A lone tryptophan, carried on a helix, is the most distinctive residue of the site considered here, a patch of loops and helices on a putative phosphoglycerate mutase from Deinococcus. The binder is a nanobody of 116 residues.

Target sequence: MTSSRLLLARHGQTSGNVMGILRGADSRHDELTDEGHAQARTLARQIAALNPEAPRVYASTYTRTQQTAAPVAELLGVPVTILDGIQEIDPGDWRGRPYSDLKTSFDELVGPDDSVSFPGGESQRDVADRFEMALNTVLSQPGTPIIVSHGGALISVLIRLLRAPVVDSWRSDRFAQANAGLTELIRTPSGWAFGTWAKDSEQI

Starting nanobody: QVQLVESGGGLVQPGGRLRLSCAASGFTFSSYAMQWYRQSPGTERELVAAISANGGYTDYGDSVKGRFTISRDNAKTTVYLEMNSLKPEDTATYYCSASKDYSGYWGRGTQVTVSS

Folding the sequences together gives this model.
Amino acid sequence: MTSSRLLLARHGQTSGNVMGILRGADSRHDELTDEGHAQARTLARQIAALNPEAPRVYASTYTRTQQTAAPVAELLGVPVTILDGIQEIDPGDWRGRPYSDLKTSFDELVGPDDSVSFPGGESQRDVADRFEMALNTVLSQPGTPIIVSHGGALISVLIRLLRAPVVDSWRSDRFAQANAGLTELIRTPSGWAFGTWAKDSEQI
Amino acid sequence: QVQLVESGGGLVQPGGRLRLSCAASGFTFSSYAMQWYRQSPGTERELVAAISANGGYTDYGDSVKGRFTISRDNAKTTVYLEMNSLKPEDTATYYCSASKDYSGYWGRGTQVTVSS
């Protein structure tokens, strides 16, 4: 039996988010702000309202995803499992640059064959590959996996799962999520589709 | 029309002090994180200081910690950089930046020159 439903969430607000700077692995131990903790509690209620069957909660190796997942797991009565491979995209040489450069200097990241890559870091393909490998194990079991991950990682895996154009999706912010934003995916014969809860609904 | 206008740069001797200002208009200043960056000829821009939208969080580049202080006044829509104990290595064009989500703005910069 395999999972037919997948819930993806971005971690709640951290000190790094409020300063608007790309930090890479320097952010591994960043903690949620007070607002981030409130967002995580709201996320828990939103997920519980979807009444997920046999829920399983996962977080990355980064503190902020674990702190966001904790109230979700507590409300659902399940543990948080640490899942390797779903950590944030490595910005490489862009470490220290402001978020605004992702819009104003985006063409520096564009490569051949519909690719987006951070020099000295990871490409969208690199992240999608490792995230999809992690998902293959999780999705091989019944129930509803709930994955708390990161903005760039979620954009990357959504592009892969929905077979969207890479450059256009990044340039347009098509899959960008708010902090503690929730996305539901439903398995279809041809892959995955957005469920009844989509990123365009009320999200933080 | 969005504008970020830096001021307060100039020539100063080593050990001196300067205060930079960045006046913002044309957007909701209080929802944006603000940063100062600097660039010397032949180098990449580097982070000097950053401050969150409500002013509750700050961060500094390693080379300026303890010498520079970032602050903001949301009522005046202005971010400041107090620069103390200036060194020749601080000579650069200083740029103001505003960031929110995947959006933001850059100022045109103000020159700081530290020379005897």

All structures here are predicted, and every outcome comes from scoring their interfaces, with nothing measured. Numbering runs sequentially along each chain and follows no antibody scheme.

At the start, CDR1, CDR2 and framework Leu47 of the nanobody cover the target loop from Ser15 to Ile21. Framework Tyr37 and Trp106 lie against target Pro98, while Tyr102 of CDR3 reaches target Leu102 and Ala176. Each mutant is made from the best design so far, the incumbent, and compared with it.

What happens when CDR2 takes the replacements S52F and Y57Q?

The mutant is predicted to bind more weakly than the starting design. Binder Ser52 and Tyr57 both rest on target Val18, and the tyrosine also covers target Ser15 and Thr33. The mutant cannot be placed reliably, so its contacts are unknown. Phenylalanine may crowd the loop, or polar glutamine may cover it poorly.

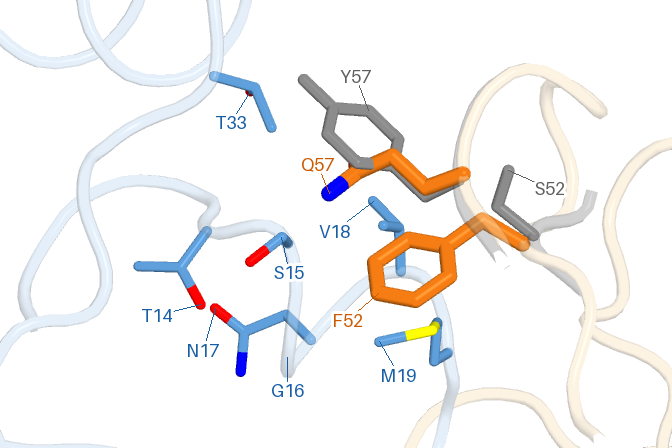
S52F and Y57Q are overlaid on the earlier pose, with old side chains gray, new ones orange, and target residues including Ser15, Val18 and Thr33 blue. The close-ups each come from a single predicted structure, whose polar contacts are dashed; a bond that most other predictions lack is treated as absent in the text.

How does S52P in CDR2 fare together with Y102N in CDR3?

It scores below the incumbent. The replacements remove the serine beside target Val18 and the ring that meets target Leu102 and Ala176, and no dependable pose results. Proline could distort CDR2, while asparagine offers little to nonpolar neighbours, so either might be responsible.

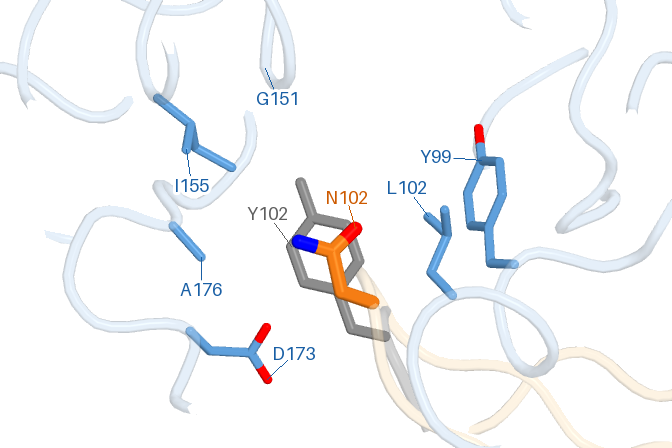
Y102N is shown with target Tyr99, Leu102, Ile155 and Ala176.

What follows from Y57I in CDR2 and S97D in CDR3?

This mutant is predicted to bind more tightly and becomes the incumbent. Binder Ile57 keeps the contact with target Ser15 and trades Val18 and Thr33 for Met19, a natural partner for an aliphatic side chain. Where binder Ser97 only grazes target Pro98 and Ser100, Asp97 rests against the proline and hydrogen-bonds to the serine. Binder Ser99 and Trp106 also gain hydrogen bonds to target Ser100. Firmer anchoring there may explain the gain, though neither replacement is tested alone.

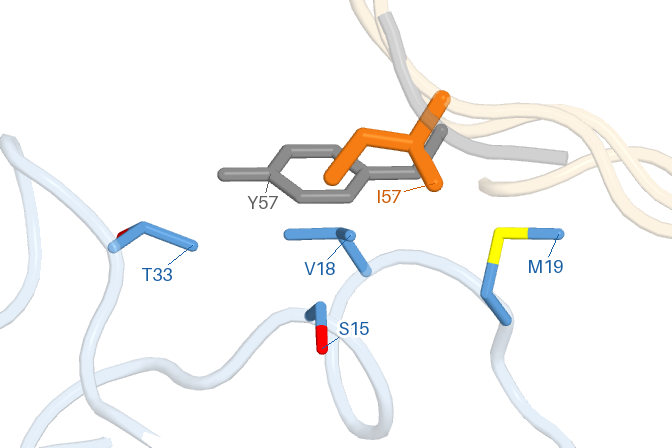
Y57I appears among target Ser15, Val18, Met19 and Thr33.

What do S99T and K100Y do in CDR3?

They leave the mutant far inferior by the score, with no trustworthy pose. Binder Lys100 only brushes target Tyr99, but binder Ser99 fits against target Gly20 and Tyr99 and hydrogen-bonds to the backbone of target Tyr99 and Ser100. Threonine keeps the hydroxyl, yet its extra methyl may not fit so close to the target's main chain.

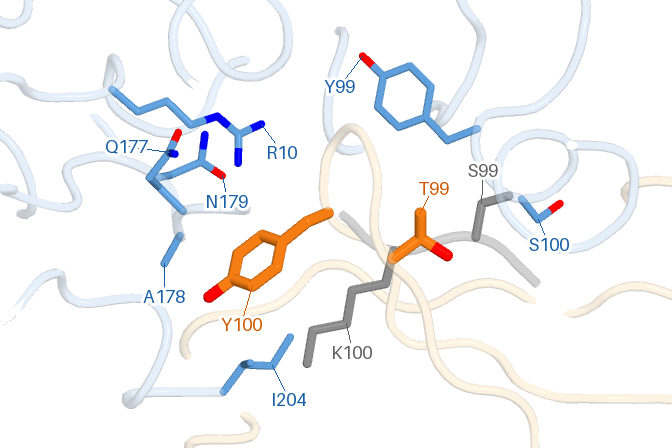
S99T and K100Y are drawn with target Arg10, Tyr99, Ser100 and Ala178.

How do Y102F and S103L, further along CDR3, compare with the incumbent?

The pair is predicted to bind far worse. Binder Tyr102 now lies among target Arg10, Leu102, Gly151, Ile155 and Ala176 and hydrogen-bonds to the Gly151 backbone, while binder Ser103 makes only glancing contact. Phenylalanine lacks the hydroxyl, which may matter in this arrangement, but the mutant's placement is too uncertain to tell.

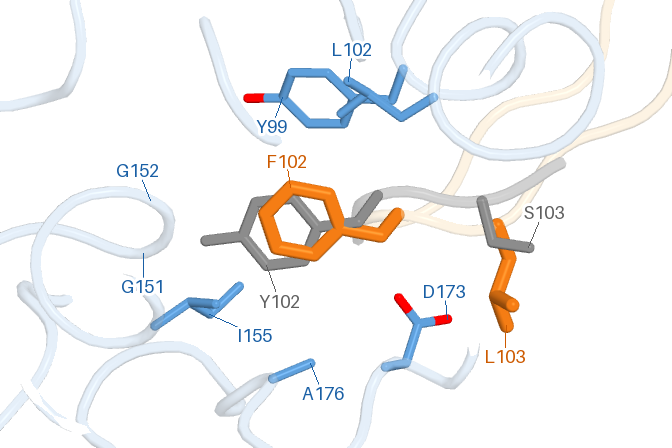
Y102F and S103L are seen with target Leu102, Gly151, Asp173 and Ala176.

What if S99T, K100Y and Y102F are combined?

The result scores far below the incumbent. Binder Ser99 and Tyr102 both hydrogen-bond to the target backbone, and both are altered while a bulky ring replaces the lightly engaged Lys100. Disturbing those bonds could unseat CDR3, although there is no reliable complex to confirm it.

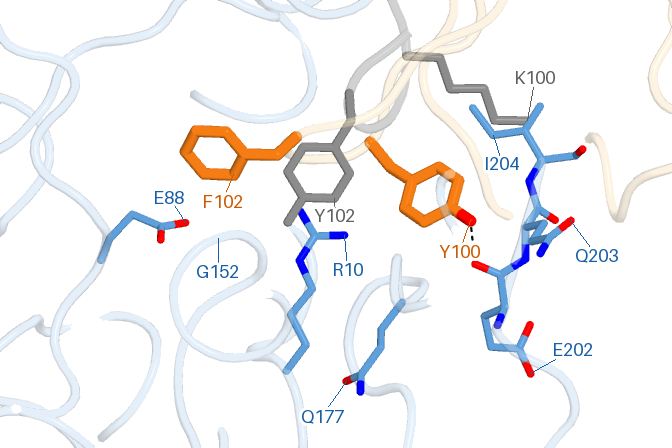
Y102F and K100Y are shown with target Arg10, Glu88, Gln177 and Ile204.

What is the effect of D97Y and S99K in CDR3?

Predicted binding is far weaker, and the pose is unresolved. In the incumbent, binder Asp97 and Ser99 make short polar links to the target stretch from Pro98 to Ser100. Tyrosine and lysine are much longer, and probably cannot make those links without pushing the surfaces apart.

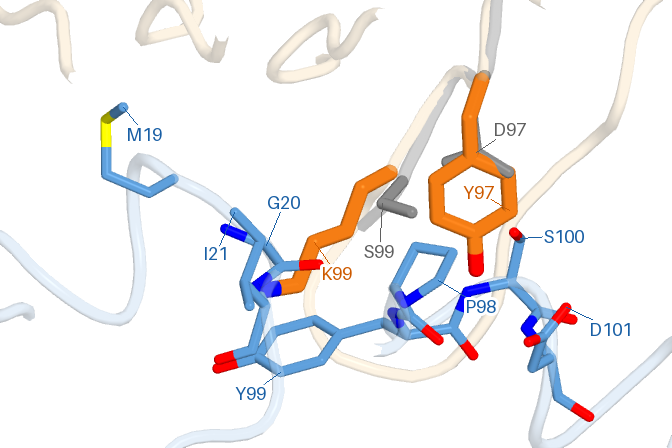
S99K and D97Y are superimposed on the earlier pose, beside target Gly20, Pro98, Tyr99 and Ser100.

How do S99T and Y102F behave with binder Lys100 left in place?

This mutant is also far inferior by the score. The backbone bonds from binder Ser99 to target Tyr99 and Ser100, and from binder Tyr102 to target Gly151, are again at stake, and no convincing pose emerges. K100Y is therefore not needed for such a loss, but the remaining replacements cannot be separated.

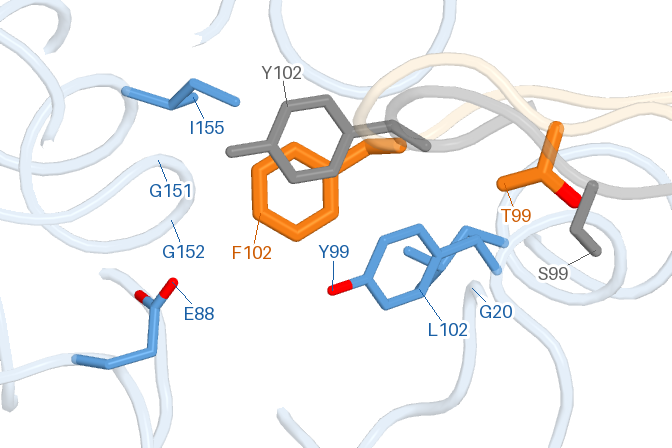
Y102F and S99T appear with target Gly20, Tyr99, Leu102 and Gly151.

What comes of pairing K100Y with S103L?

The mutant is predicted to bind far more weakly. Binder Lys100 and Ser103 only skim the target near its Tyr99, and the new side chains cannot be located with confidence. The contacts do not explain this loss.

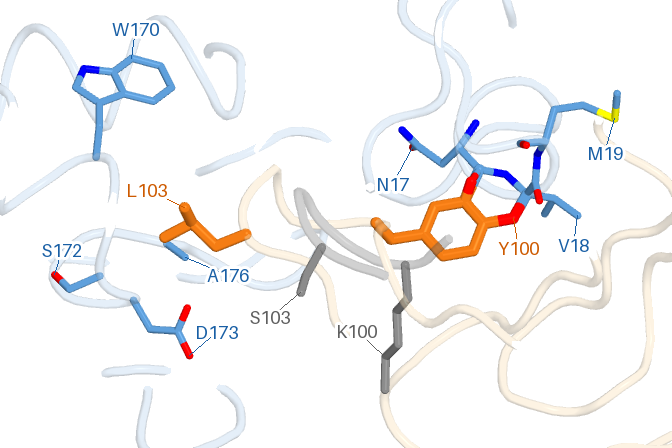
K100Y and S103L are drawn with target Val18, Met19, Trp170 and Asp173.

What about N54G in CDR2 with S103W in CDR3?

It scores far below the incumbent and has no settled pose. Binder Asn54 has no consistent target partner and Ser103 has only marginal ones, so lost contacts offer little explanation. Glycine might loosen CDR2, or tryptophan might be too large for its place.

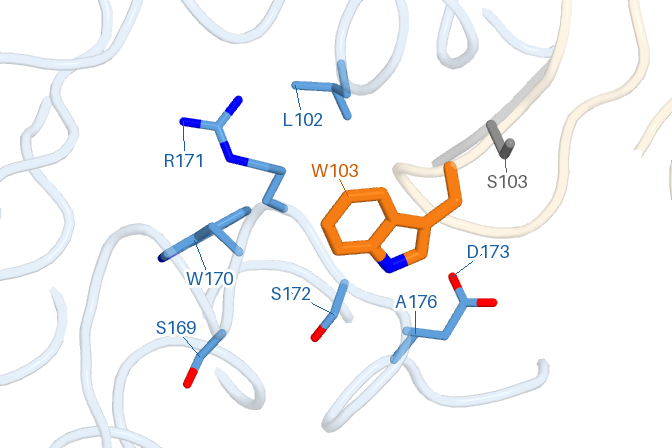
S103W is shown with target Leu102, Trp170, Asp173 and Ala176.

Where do the CDR3 replacements Y102W and S103T leave the design?

It is predicted to bind worse than the incumbent. Binder Trp102 lacks the tyrosine's bond to target Gly151 but reaches a pocket that includes target Leu22, Glu88, Ile89, Leu102 and Trp170. Binder Thr103 hydrogen-bonds to target Asp173 and touches Ile204. Meanwhile, binder Tyr37 and Ser99 lose their bonds to the backbone of target Gly96 and Ser100, respectively, and binder Gln35 leaves target Ile21. The larger ring may be accommodated at the expense of contacts elsewhere.

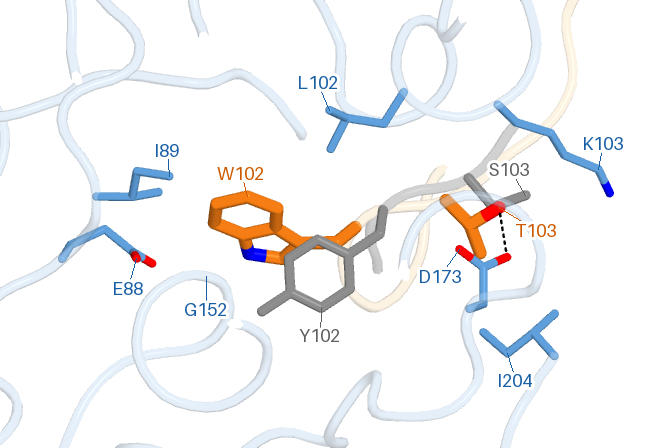
Y102W and S103T are seen with target Glu88, Ile89, Asp173 and Ile204.

What happens with D97S, K100Y and Y102F together in CDR3?

The mutant is predicted to bind far more tightly and takes over as incumbent. The pose shifts, and binder Phe102, without the old bond to target Gly151, sits in a largely nonpolar pocket that includes target Leu22, Ile89, Leu102, Phe118 and Trp170. Binder Tyr100, unlike the lysine, lies along target Ala176 to Ala178 and Ile204 and hydrogen-bonds to the Ala178 backbone. The restored Ser97 keeps a bond to target Ser100, while binder Ala33 and Gln35 move from target Met19 to Val18.

The same two aromatic replacements score poorly alongside binder Asp97 and Thr99. Their benefit thus seems to depend on serine at position 97, position 99 or both, perhaps because small side chains permit the shift.

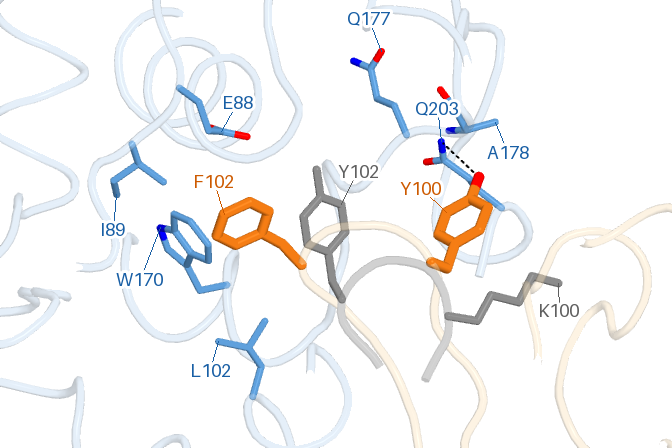
Y102F and K100Y appear with target Ile89, Leu102, Trp170 and Ala178.

How does the design respond to I57T in CDR2 and S103P in CDR3?

It becomes far inferior by the score, with no reliable placement. In the incumbent, binder Ile57 leans on target Val18 and Thr33, and binder Ser103 hydrogen-bonds to target Asp173. Threonine offers less nonpolar surface, while proline cannot donate a hydrogen bond and restricts the backbone next to binder Phe102. Either could account for the drop.

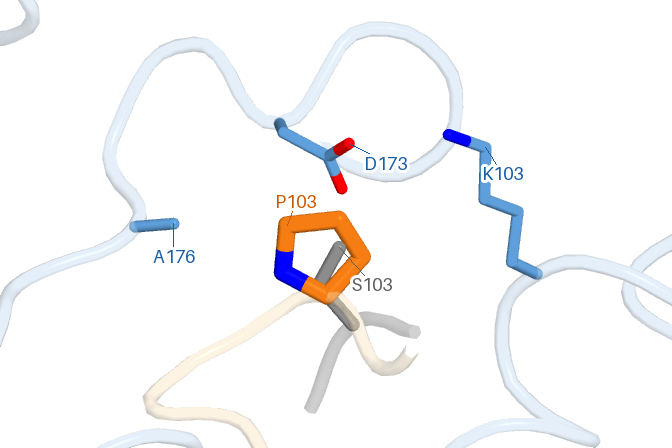
S103P is drawn with target Lys103, Asp173 and Ala176.

What results from I57R in CDR2 and Y100F in CDR3?

The mutant is predicted to bind far worse. Binder Arg57 hardly reaches target Val18 and Thr33, which the isoleucine covers. Binder Phe100 retains target Ile204 but loses the Ala176 to Ala178 stretch and its backbone hydrogen bond. The pose moves, and the salt bridge from binder Arg45 to target Asp101 disappears. The tyrosine hydroxyl plausibly holds its ring in place, though the arginine may share the blame.

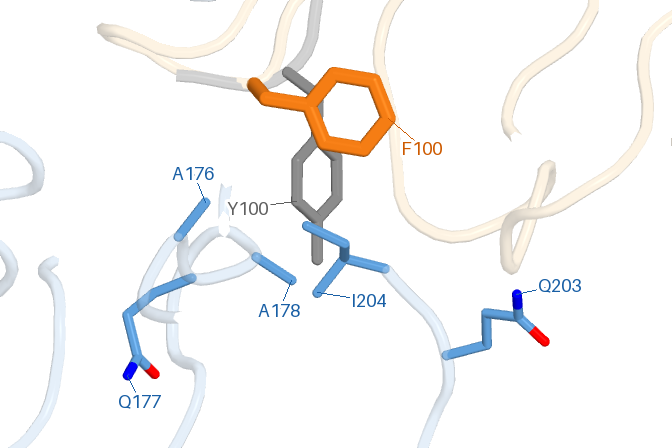
Y100F is shown with target Ala176, Gln177, Ala178 and Ile204.

How do Y100L and F102E in CDR3 fare?

They score far below the incumbent, leaving the pose undetermined. Leucine lacks the ring and hydroxyl that binder Tyr100 presents to target Ala178 and its neighbours. Glutamate, if it sat where binder Phe102 does, would bury a negative charge among nonpolar residues and near target Glu88, which is likely to be costly.

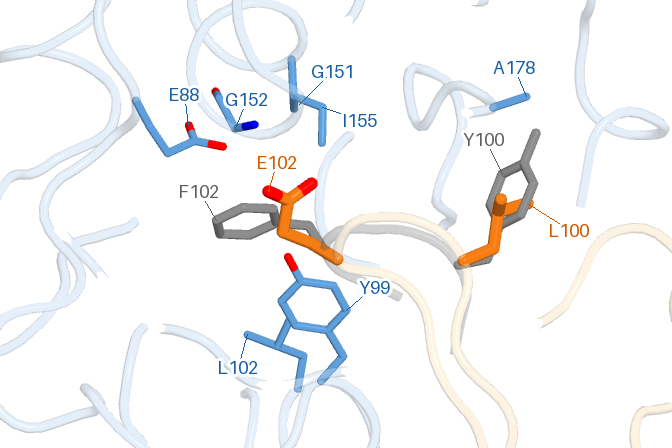
F102E and Y100L are overlaid on the earlier pose, with target Glu88, Leu102, Ile155 and Ala178.

What do S31N in CDR1 and S103L in CDR3 bring about?

The mutant is superior by the score, and both replacements are carried forward. Binder Leu103 gives up the serine's hydrogen bond to target Asp173 and instead nestles against target Asp173, Ala176 and Ile204. Binder Asn31 just brushes target Gln203 and Ile204, where Ser31 has no steady partner. Binder Tyr100 gains a bond to the backbone of target Asn179, although CDR2 loses some contacts, including the bond from its Asn54 to target Glu35.

The contacts suggest that leucine contributes more, but it is not isolated. S103L also occurs in two poorly scoring mutants made before the pose shifted, so any benefit probably depends on its surroundings.

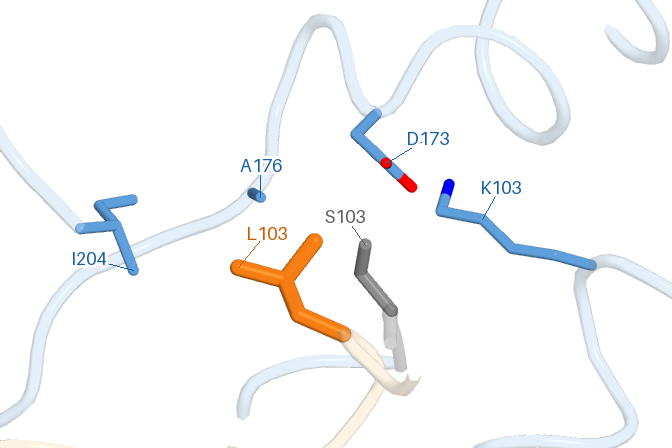
S103L is seen with target Lys103, Asp173, Ala176 and Ile204.

What if CDR1 takes Y32A and A33L while CDR3 takes F102L?

Binding is predicted to be far weaker, and no credible complex is found. Binder Tyr32 rests on target Ile204 and bonds to its backbone, binder Ala33 fits against target Val18, and binder Phe102 occupies the pocket by target Trp170. Alanine may leave a gap, leucine at 33 may crowd the loop, and leucine at 102 may fill the pocket less well.

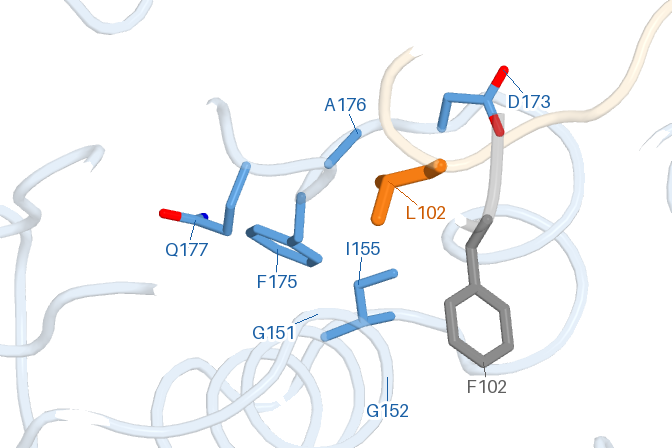
F102L is superimposed on the earlier pose, near target Gly151, Gly152, Ile155 and Ala176.

What is the outcome of A50D in CDR2 with F102L in CDR3?

The mutant scores far below the incumbent, and its pose is uncertain. Binder Ala50 sits against target Val18 and Met19, where aspartate would probably shed water without finding a compensating charge. Binder Phe102 also loses the ring that meets target Phe118 and Trp170. Both mutants containing F102L do badly, which suggests a preference for an aromatic residue without proving it.

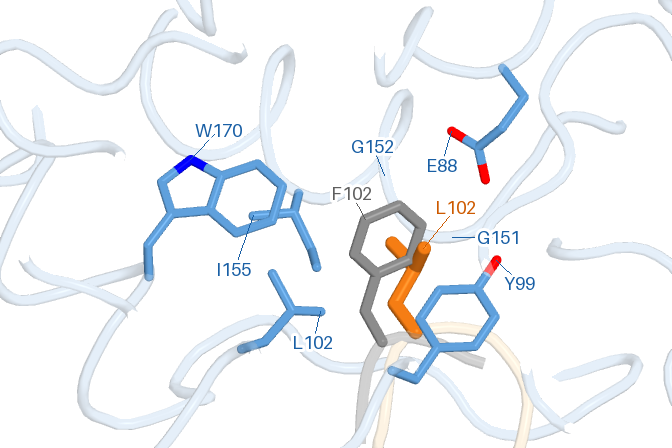
F102L is laid over the earlier pose, with target Glu88, Tyr99, Leu102 and Trp170.

The best design overall carries S31N, Y57I, K100Y, Y102F and S103L, with position 97 back at serine. It is predicted to bind far better than the start, and its interface is modelled with confidence.

Final nanobody: QVQLVESGGGLVQPGGRLRLSCAASGFTFSNYAMQWYRQSPGTERELVAAISANGGITDYGDSVKGRFTISRDNAKTTVYLEMNSLKPEDTATYYCSASYDFLGYWGRGTQVTVSS

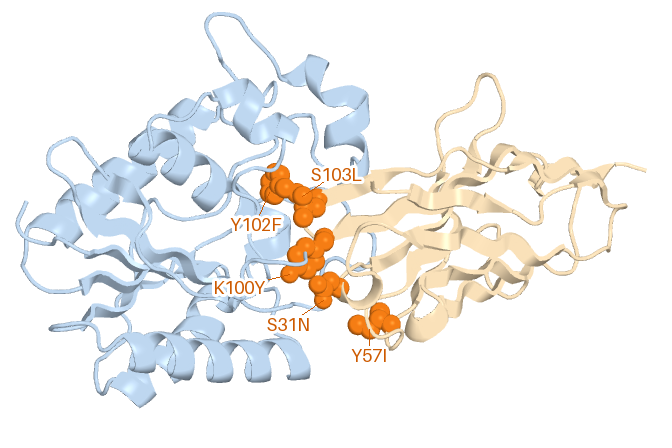
The whole final complex is shown with the target pale blue, the binder pale orange and the side chains that differ from the start as orange spheres.

Against this target, the predictions favor an interface led by CDR3. Binder position 102 does best with phenylalanine in the pocket of target Ile89, Leu102, Phe118 and Trp170. Position 100 favors tyrosine, which both lies against and hydrogen-bonds to the target loop around Ala178 and Asn179, and in that pose leucine at 103 suits target Ala176 and Ile204. These choices appear to work as a set, with small serines at binder positions 97 and 99.

Around them, the favored design keeps compact nonpolar side chains at binder positions 33, 50 and 57 against the target loop from Ser15 to Met19, and binder Tyr32 on target Ile204. Framework Tyr37 and Trp106 cover target Pro98, and salt bridges join binder Arg45 to target Asp101 and binder Asp101 to target Arg10. Although every mutant combines replacements, the predictions argue against charge at binder positions 50, 57 and 102, extra bulk at 33 and 99, a large ring at 52, 97 or 103, proline at 52 or 103, and loss of the hydroxyl from binder Tyr100.